Substitutions in an antibody Fv against an ankyrin repeat protein

The target is an ankyrin repeat domain-containing protein from Nocardiaceae: MTEPTPSDLTALRARAAGGDQDAIDELVEQGTVDDLRSLAAAGNSDAVDMLVERAGEREDRDELQRLAAGGSQDAADILEELDG

The starting Fv, numbered sequentially along each chain, is: VH: QVQLVQSGAEVKKPGASVKVSCKASGYTFDDDLIHWVRQAPGQRLEWMGDIDFLNGKAGYNQKFKGRVTITRDTSASTAYMELSSLRSEDTAVYYCARSRLFAFASWGQGTLVTVSS VL: DIVMTQSPLSLPVTPGEPASISCRSRQSLLRKNGKTYLAWYLQKPGQSPQLLIYKVSNRASGVPDRFSGSGSGTDFTLKISRVEAEDVGVYYCFQRVGKPLTFGGGTKLEIK

A model of the two together, with the target as the first chain:
């Protein structure tokens, strides 16, 4: 099995933009933070979970607040837990 | 598929330190969350800590706080775990793992560390 | 620490038959966001662990559909509908809800 290359990510991004769910799932697994942010903005809950996990683990209230303002109920819930 | 390649097996005496490396093969760790997990012979997997490659912040299992240091070298796409003041019960296979979706999606091959007199 | 307890510790199975593995946590793994971060790993003899299931019931990429996960709260189950020889190894449940992150004690699946 050959390892992924930058061109492989480009192909994944193109397929994901076309709605290919397998490509979306693989992009969440292999993509960059920017890919995760794009997927989160489009409503992908796994990408939101990853972003929220990192911010929550570090207690990064600013990032959690940005994610919540962007519509993430998960980020809002985590902020409430941190404030409790 | 991400491949994580770890440094080779080590034999140490009690009281020494060990530093295990974990390098991405054909992939760059720019913004990954990398965890360290160990497994003593016949025992369950035990989480030691992690590092966020984006900002270099590490988190630790309190059991190991004071003895474990997790670092990264972004230019080499390599994470390191150093365990000091080794004891015989630290004999284990040490794994690095890449986190995605609140799970360890990719694992290194493991590094056996043997601590004996 | 969130204690994770698996049963059985050893599970001999005839090939082609189903298998079921239980994982129980000492406290609820349900987060306020309504999600439960419970995963299952398989460690085949002489190999590193590999991810099977994440978030209770989602199969990881490349995992056959004979594997399924279920459960909620403190009770979780991994099922294999038809065990194959390649399924031999130790299965671990894992929580990513509270620190330290913890694994179950393992269930060794063997062919009898």
């Amino acid at each position: 099995m050959t390892e992924p290359t930058p061109s492989d990510l480009t192909a994944l991004r193109a397929r994901a933009a076309g709605g290919d769910q397998d490509a979306i799932d693989e992009l969440v697994e292999q993509g960059t933070v920017d890919d995760l942010r794009s997927l989160a903005a489009a409503g992908n809950s796994d990408a939101v979970d990853m972003l929220v996990e990192r911010a929550g683990e570090r207690e990064d209230r600013d990032e959690l607040q940005r994610l919540a303002a962007g519509g993430s109920q998960d980020a809002a819930d985590i902020l409430e837990e941190l404030d409790g | 598929q991400v491949q994580l390649v770890q440094s080779g097996a080590e034999v140490k005496k009690p009281g020494a330190s060990v530093k295990v490396s974990c390098k991405a093969s054909g992939y760059t760790f720019d913004d990954d969350l990398i965890h360290w997990v160990r497994q003593a012979p016949g025992q369950r997997l035990e989480w030691m800590g992690d590092i966020d490659f984006l900002n270099g912040k590490a988190g630790y299992n309190q059991k190991f706080k004071g003895r474990v240091t997790i670092t990264r070298d972004t230019s080499a796409s390599t994470a390191y775990m150093e365990l000091s003041s080794l004891r015989s019960e630290d004999t284990a296979v040490y794994y690095c793992a890449r986190s995605r979706l609140f799970a360890f999606a990719s694992w290194g091959q493991g590094t056996l560390v043997t601590v004996s007199s | 620490d969130i204690v994770m307890t698996q049963s059985p510790l050893s599970l001999p199975v005839t090939p082609g038959e189903p298998a079921s593995i239980s994982c129980r946590s000492r406290q609820s793994l349900l987060r306020k966001n309504g999600k439960t971060y419970l995963a299952w790993y398989l460690q085949k003899p002489g190999q590193s662990p590999q991810l099977l299931i994440y978030k209770v019931s989602n199969r990881a990429s490349g995992v056959p559909d004979r594997f399924s996960g279920s459960g909620s709260g403190t009770d979780f189950t991994l099922k294999i509908s038809r065990v194959e020889a390649e399924d031999v190894g130790v299965y671990y449940c894992f929580q990513r809800v509270g620190k330290p992150l913890t694994f179950g004690g393992g269930t060794k699946l063997e062919i009898k």

All structures and binding effects here are model predictions, and experiments might show otherwise.

The first mutant changes heavy Asp31 to Ser, Asp32 to Gly and Leu101 to Pro. On the target, Asp31 touches Thr32, Val33 and Arg54, Asp32 grazes Arg54, and Leu101 meets Asp46. This form is predicted to grip less tightly, so the starting design remains the incumbent. No reliable pose emerges to explain why.

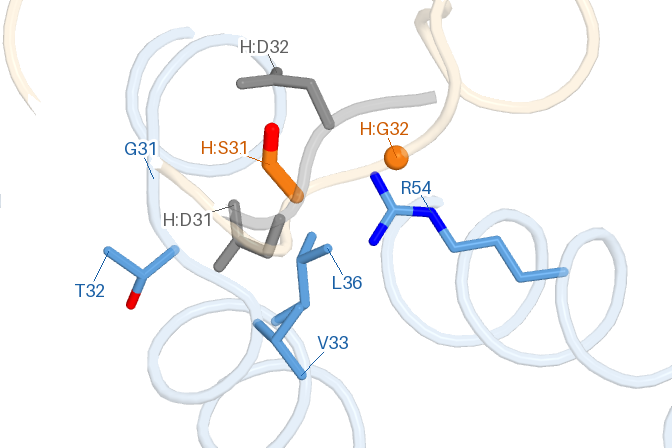
Heavy Asp31 to Ser and Asp32 to Gly, overlaid on the earlier pose near target Thr32, Val33 and Arg54, with old side chains gray, new ones orange and target residues blue. Only one of the repeated predictions is pictured each time, with dashes for its possible hydrogen bonds; the discussion ignores those that don't recur across predictions.

Light Asn33 to Gly comes with light Tyr37 to Ser. The asparagine rests against target Asp74, while the tyrosine has no steady partner. The mutant is expected to bind better and becomes the incumbent. Gly33 skims target Asp74, Asp77, Ile78 and Glu81, and Ser37 grazes target Glu53. Heavy Leu101 and Phe102 gain contacts, so the smaller residues may let neighboring loops settle.

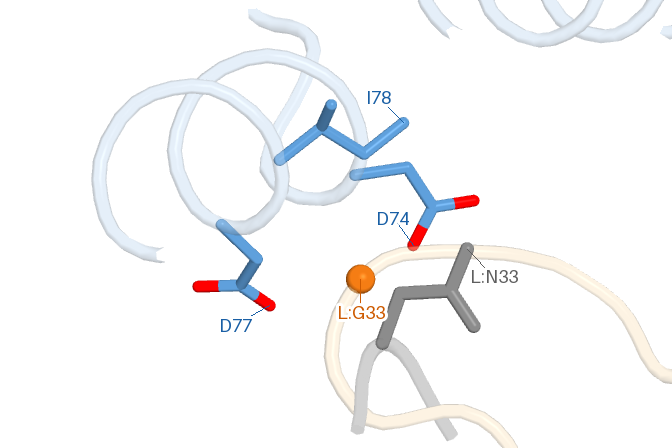
Light Asn33 to Gly near target Asp74, Asp77 and Ile78, with the old binder overlaid on the new pose.

Light Lys35 to Asn and Tyr54 to Leu replace a lysine paired with target Asp74 and a tyrosine brushing target Asp46. The substitutions render the binder less potent in predicted binding and are dropped. Neither new residue holds a contact, and losing a positive charge beside this acidic patch is a plausible cost.

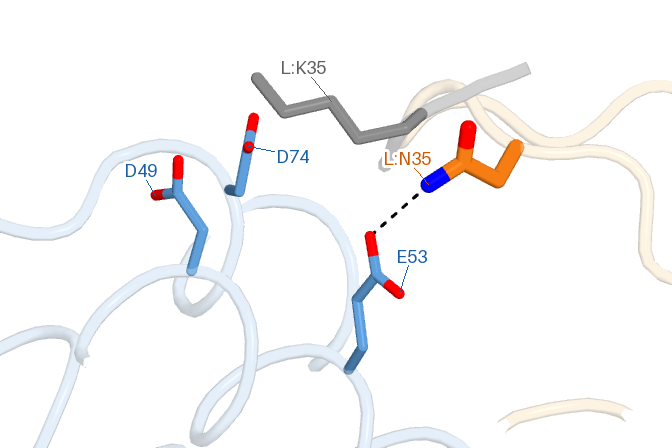
Light Lys35 to Asn near target Asp49, Glu53 and Asp74.

Heavy Leu33 to Ile accompanies light Gly33 to Asn. The leucine grazes target Glu57, and the glycine skims the surface around target Asp74. The mutant is modelled to engage less strongly than the incumbent, which stays. Ile33 meets Glu57 and Asn33 hydrogen-bonds to Asp74, but heavy Asp31 loses its salt bridge to target Arg54, perhaps outweighing those gains.

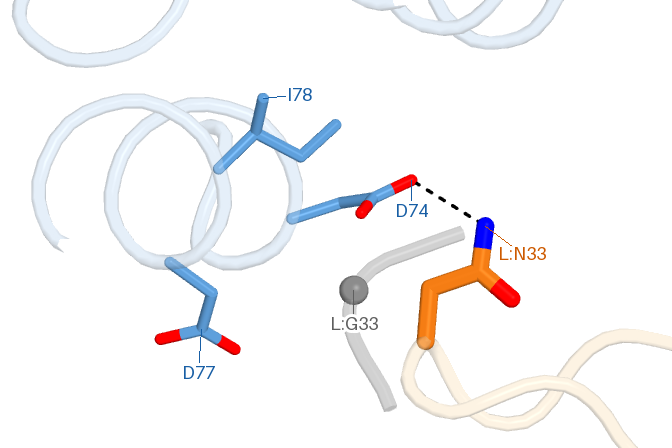
Light Gly33 to Asn near target Asp74, Asp77 and Ile78.

Heavy Leu101 to His and Phe102 to Tyr join light Arg96 to Gly. The leucine touches target Glu29 and Met50, the phenylalanine covers target Asp49, Met50 and Glu53, and the arginine pairs with target Glu57. Predicted binding is far tighter, and all three are carried forward. In a shifted pose, His101 hydrogen-bonds to Glu29 and Glu53, Tyr102 lies along target Glu53, Gly56 and Glu57, and heavy Asp32 pairs with target Arg54. Gly96 holds no contact. Polar rings plausibly suit this acidic surface, though no substitution can be credited alone.

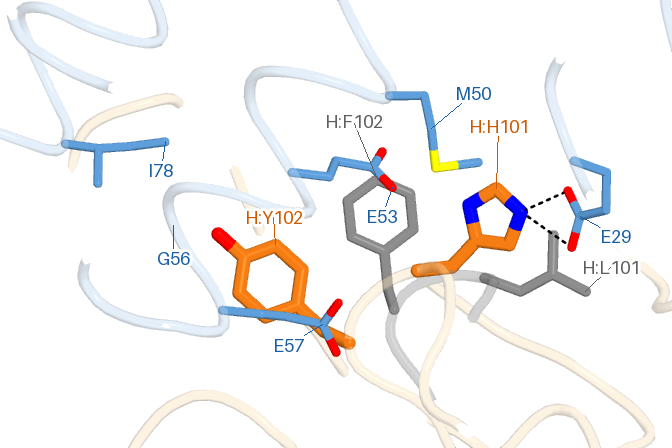
Heavy Leu101 to His and Phe102 to Tyr near target Glu29, Glu53 and Glu57, with the old binder overlaid on the new pose.

Heavy His101 to Asp and Tyr102 to Phe alter those same rings, while light Lys32 to Arg replaces a partner of target Glu80 and Glu81. Computed recognition is far poorer, and the incumbent stays. Arg32 keeps both partners, but Asp101 loses the histidine's hydrogen bonds and sits near target Glu53. Repulsion between the carboxylates may drive the accompanying shift in pose.

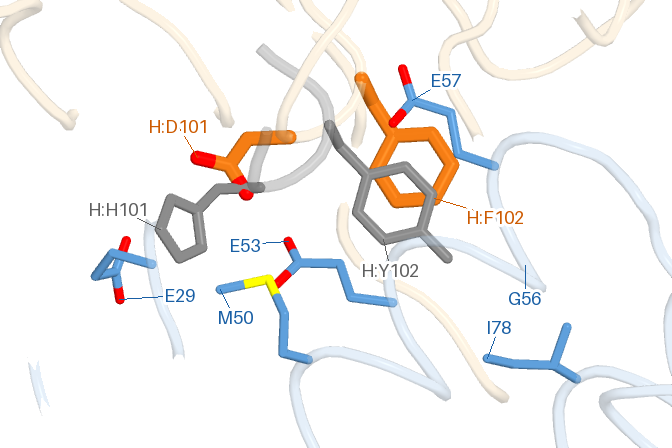
Heavy His101 to Asp and Tyr102 to Phe near target Glu29, Glu53 and Glu57.

Heavy Ser99 to Gln replaces a hydrogen-bond partner of target Glu57, and light Ser37 to Tyr restores the original residue at a position without steady contact. This form is predicted to grip more tightly and becomes the incumbent. Gln99 lies against Glu57, which gains a hydrogen bond from the heavy His101 backbone, while heavy Asp30 and Leu33 reach target Thr32 and Arg58, respectively. The heavy loops seem better seated, although Tyr37, still without a partner, could help indirectly.

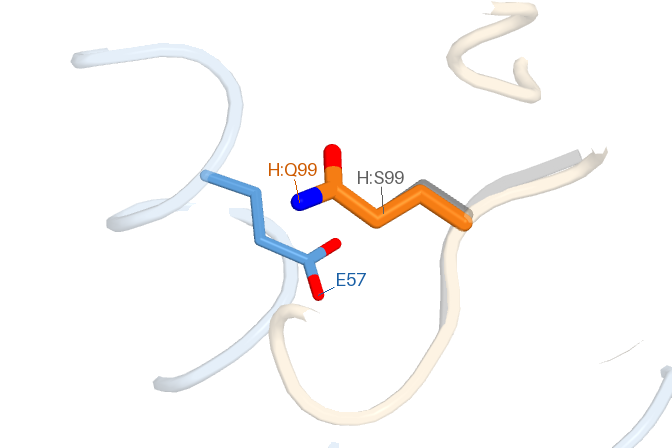
Heavy Ser99 to Gln beside target Glu57.

Heavy Asp32 to Asn and light Gly33 to Ser change a salt-bridge partner of target Arg54 and a glycine grazing target Asp77. The mutant is expected to bind worse and is set aside. Ser33 meets target Asp74, but the pose moves and Asn32 holds nothing, suggesting that a neutral amide cannot replace the charge.

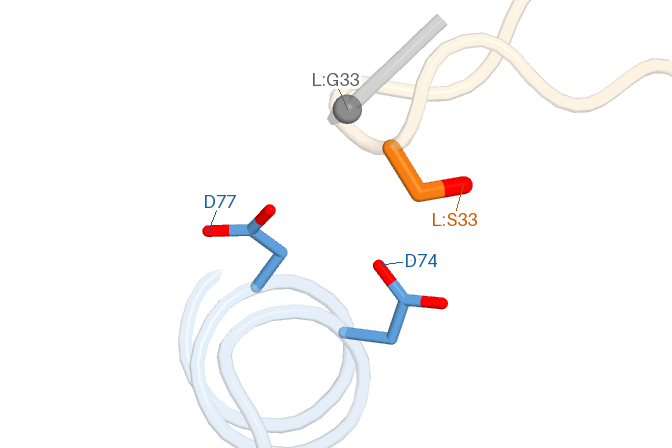
Light Gly33 to Ser near target Asp74 and Asp77.

Heavy Asp32 to Glu and His101 to Asp alter the partner of target Arg54 and the ring bridging target Glu29 and Glu53. They render the binder far less potent in predicted binding and are dropped. Glu32 loses the salt bridge despite keeping the charge, so length may matter, and Asp101 again faces the like charge of Glu53.

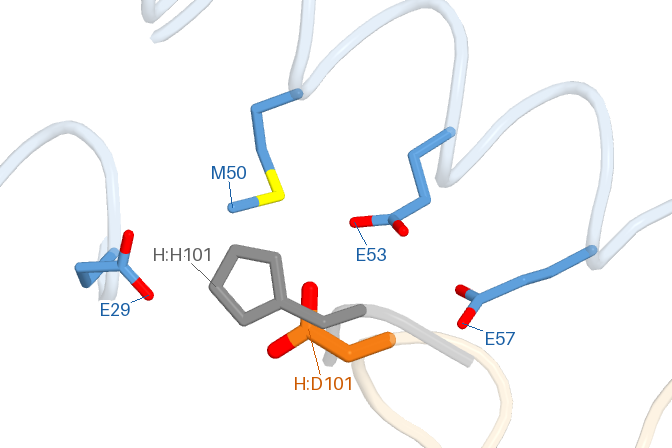
Heavy His101 to Asp near target Glu29, Met50, Glu53 and Glu57.

Heavy Gly26 to Thr and Leu54 to Gln replace residues in glancing contact, the first with target Ser7 and Asp8, the second with target Arg58. The mutant is modelled to engage about as strongly as the incumbent, which stays. Thr26 remains peripheral. Gln54 hydrogen-bonds to Arg58, a gain possibly offset by a lost bond from heavy Arg98 to the target Gln30 backbone.

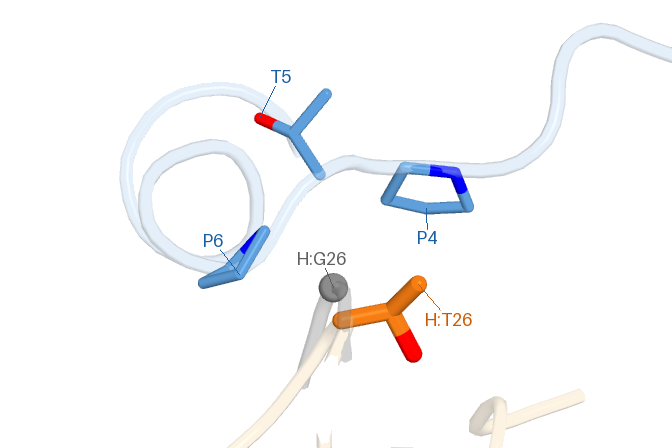
Heavy Gly26 to Thr near target Pro4, Thr5 and Pro6.

Heavy Tyr27 to His comes with heavy Leu54 to Val. The tyrosine touches target Ser7, Asp8, Leu9 and Gln30 and hydrogen-bonds to target Glu26, while the leucine grazes target Arg58. Predicted binding is roughly level, and the incumbent is kept. His27 retains only Leu9 and Val54 rests against Arg58, so the tyrosine's broad contact may be dispensable or compensated.

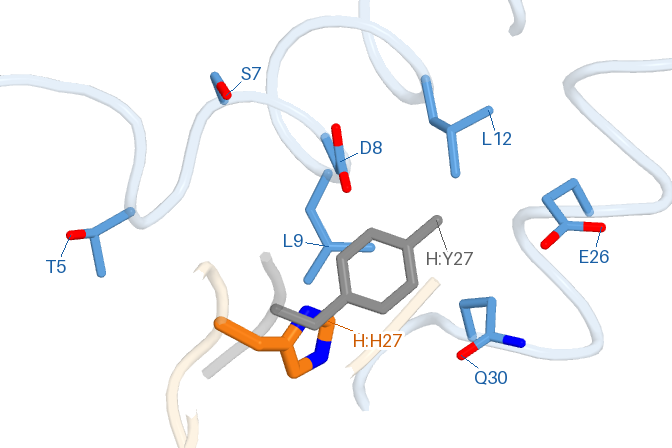
Heavy Tyr27 to His near target Ser7, Asp8, Leu9, Glu26 and Gln30.

Heavy His101 to Ser and Tyr102 to Arg remove the rings spanning target Glu29, Met50, Glu53, Gly56 and Glu57. Computed recognition is far poorer, and neither is kept. The pose shifts, and both new residues contact only Glu57. Added positive charge apparently cannot make up for lost shape and hydrogen bonds, even on an acidic surface.

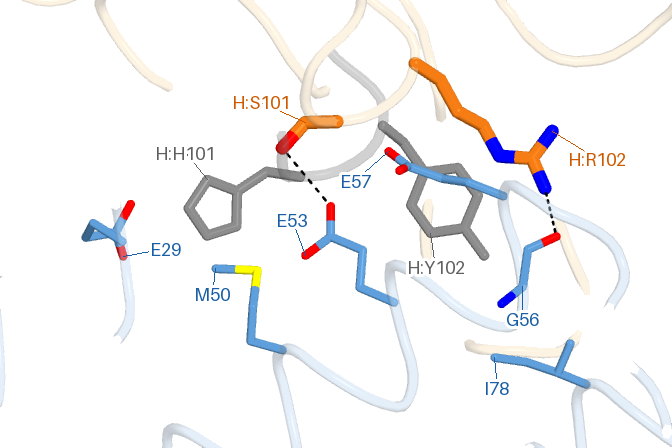
Heavy His101 to Ser and Tyr102 to Arg near target Glu29, Glu53 and Glu57.

Heavy Asp31 to Glu joins light Arg31 to Met and Gly33 to Asn. The aspartate holds target Thr32, Val33 and Arg54, the arginine touches target Glu81, and the glycine grazes target Asp77. This form is predicted to grip less tightly and is dropped. Met31 keeps Glu81, and Asn33 meets target Asp74 and Ile78. Glu31 keeps the Arg54 salt bridge but loses the backbone hydrogen bonds, perhaps because it is too long.

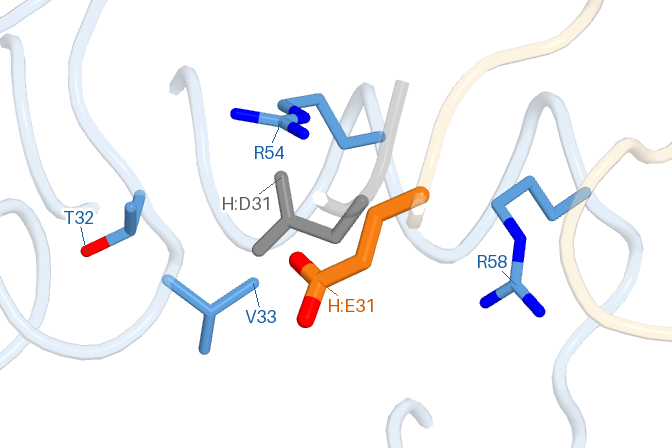
Heavy Asp31 to Glu near target Thr32, Val33 and Arg54.

Heavy Arg98 to Leu and light Arg31 to His replace a hydrogen-bond donor to target Gln30 and a neighbor of target Glu81. The mutant is expected to bind worse, so the incumbent stays. The pose shifts, with His31 on target Ile78 and Leu98 unengaged. Leucine's side chain cannot donate hydrogen bonds, which may remove an anchor.

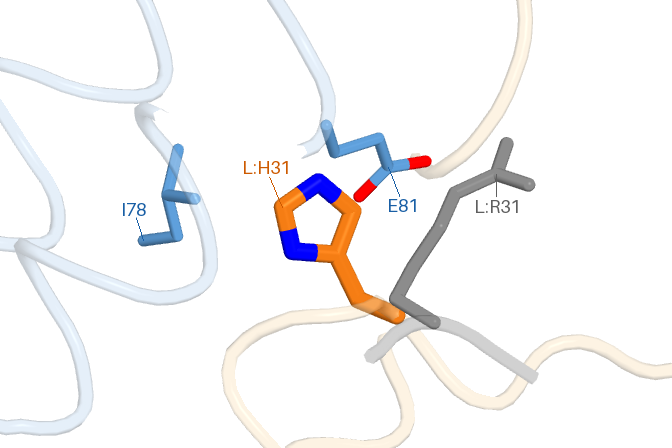
Light Arg31 to His near target Ile78 and Glu81.

Heavy Leu33 to Val and Tyr102 to Asn shorten a leucine touching target Glu57 and Arg58 and a tyrosine covering target Glu53, Gly56 and Glu57. They render the binder far less potent in predicted binding and are dropped. Val33 only grazes Arg58 and Asn102 keeps only Glu57, suggesting that bulk is needed here.

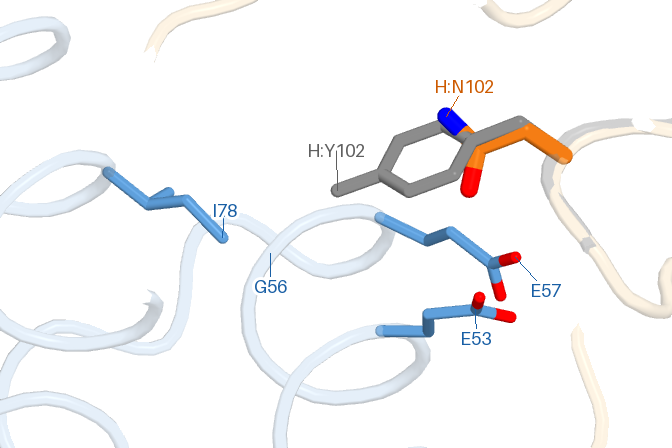
Heavy Tyr102 to Asn near target Glu53, Gly56 and Glu57.

Heavy Asp32 to Tyr and Asp52 to Glu change the salt-bridge partners of target Arg54 and Arg58, respectively. The mutant is modelled to engage far less strongly than the incumbent, which stays. Tyr32 holds nothing, and Glu52 touches Arg58 without pairing. Losing both bridges is the likely cost, even though heavy Asp30 picks up Arg54.

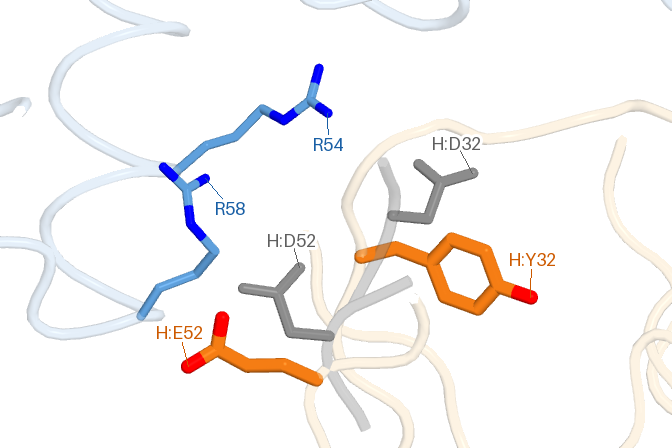
Heavy Asp32 to Tyr and Asp52 to Glu near target Arg54 and Arg58.

The best design, predicted to bind far better than the start, carries heavy Gln99, His101 and Tyr102 with light Gly33 and Gly96: VH: QVQLVQSGAEVKKPGASVKVSCKASGYTFDDDLIHWVRQAPGQRLEWMGDIDFLNGKAGYNQKFKGRVTITRDTSASTAYMELSSLRSEDTAVYYCARQRHYAFASWGQGTLVTVSS VL: DIVMTQSPLSLPVTPGEPASISCRSRQSLLRKGGKTYLAWYLQKPGQSPQLLIYKVSNRASGVPDRFSGSGSGTDFTLKISRVEAEDVGVYYCFQGVGKPLTFGGGTKLEIK

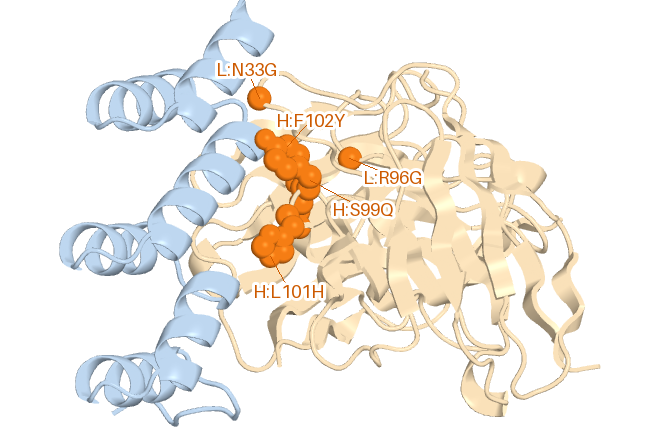
The final complex, with the target pale blue, the binder pale orange and side chains that differ from the start as orange spheres.

The predictions favor a compact polar ring at heavy 101, bridging target Glu29 and Glu53, and an aromatic ring at heavy 102, with heavy Gln99 and Leu33 also gathered around target Glu57. They favor short aspartates at heavy 31, 32 and 52 for target Arg54 and Arg58, a hydrogen-bond donor at heavy 98 for target Gln30, a positive charge at light 35 for target Asp74, and glycine at light 33. Heavy 26, 27 and 54 appear tolerant. They disfavor an acid at heavy 101, loss of the two rings, and lengthening or neutralizing those aspartates. Because every mutant combines substitutions, each preference remains an inference.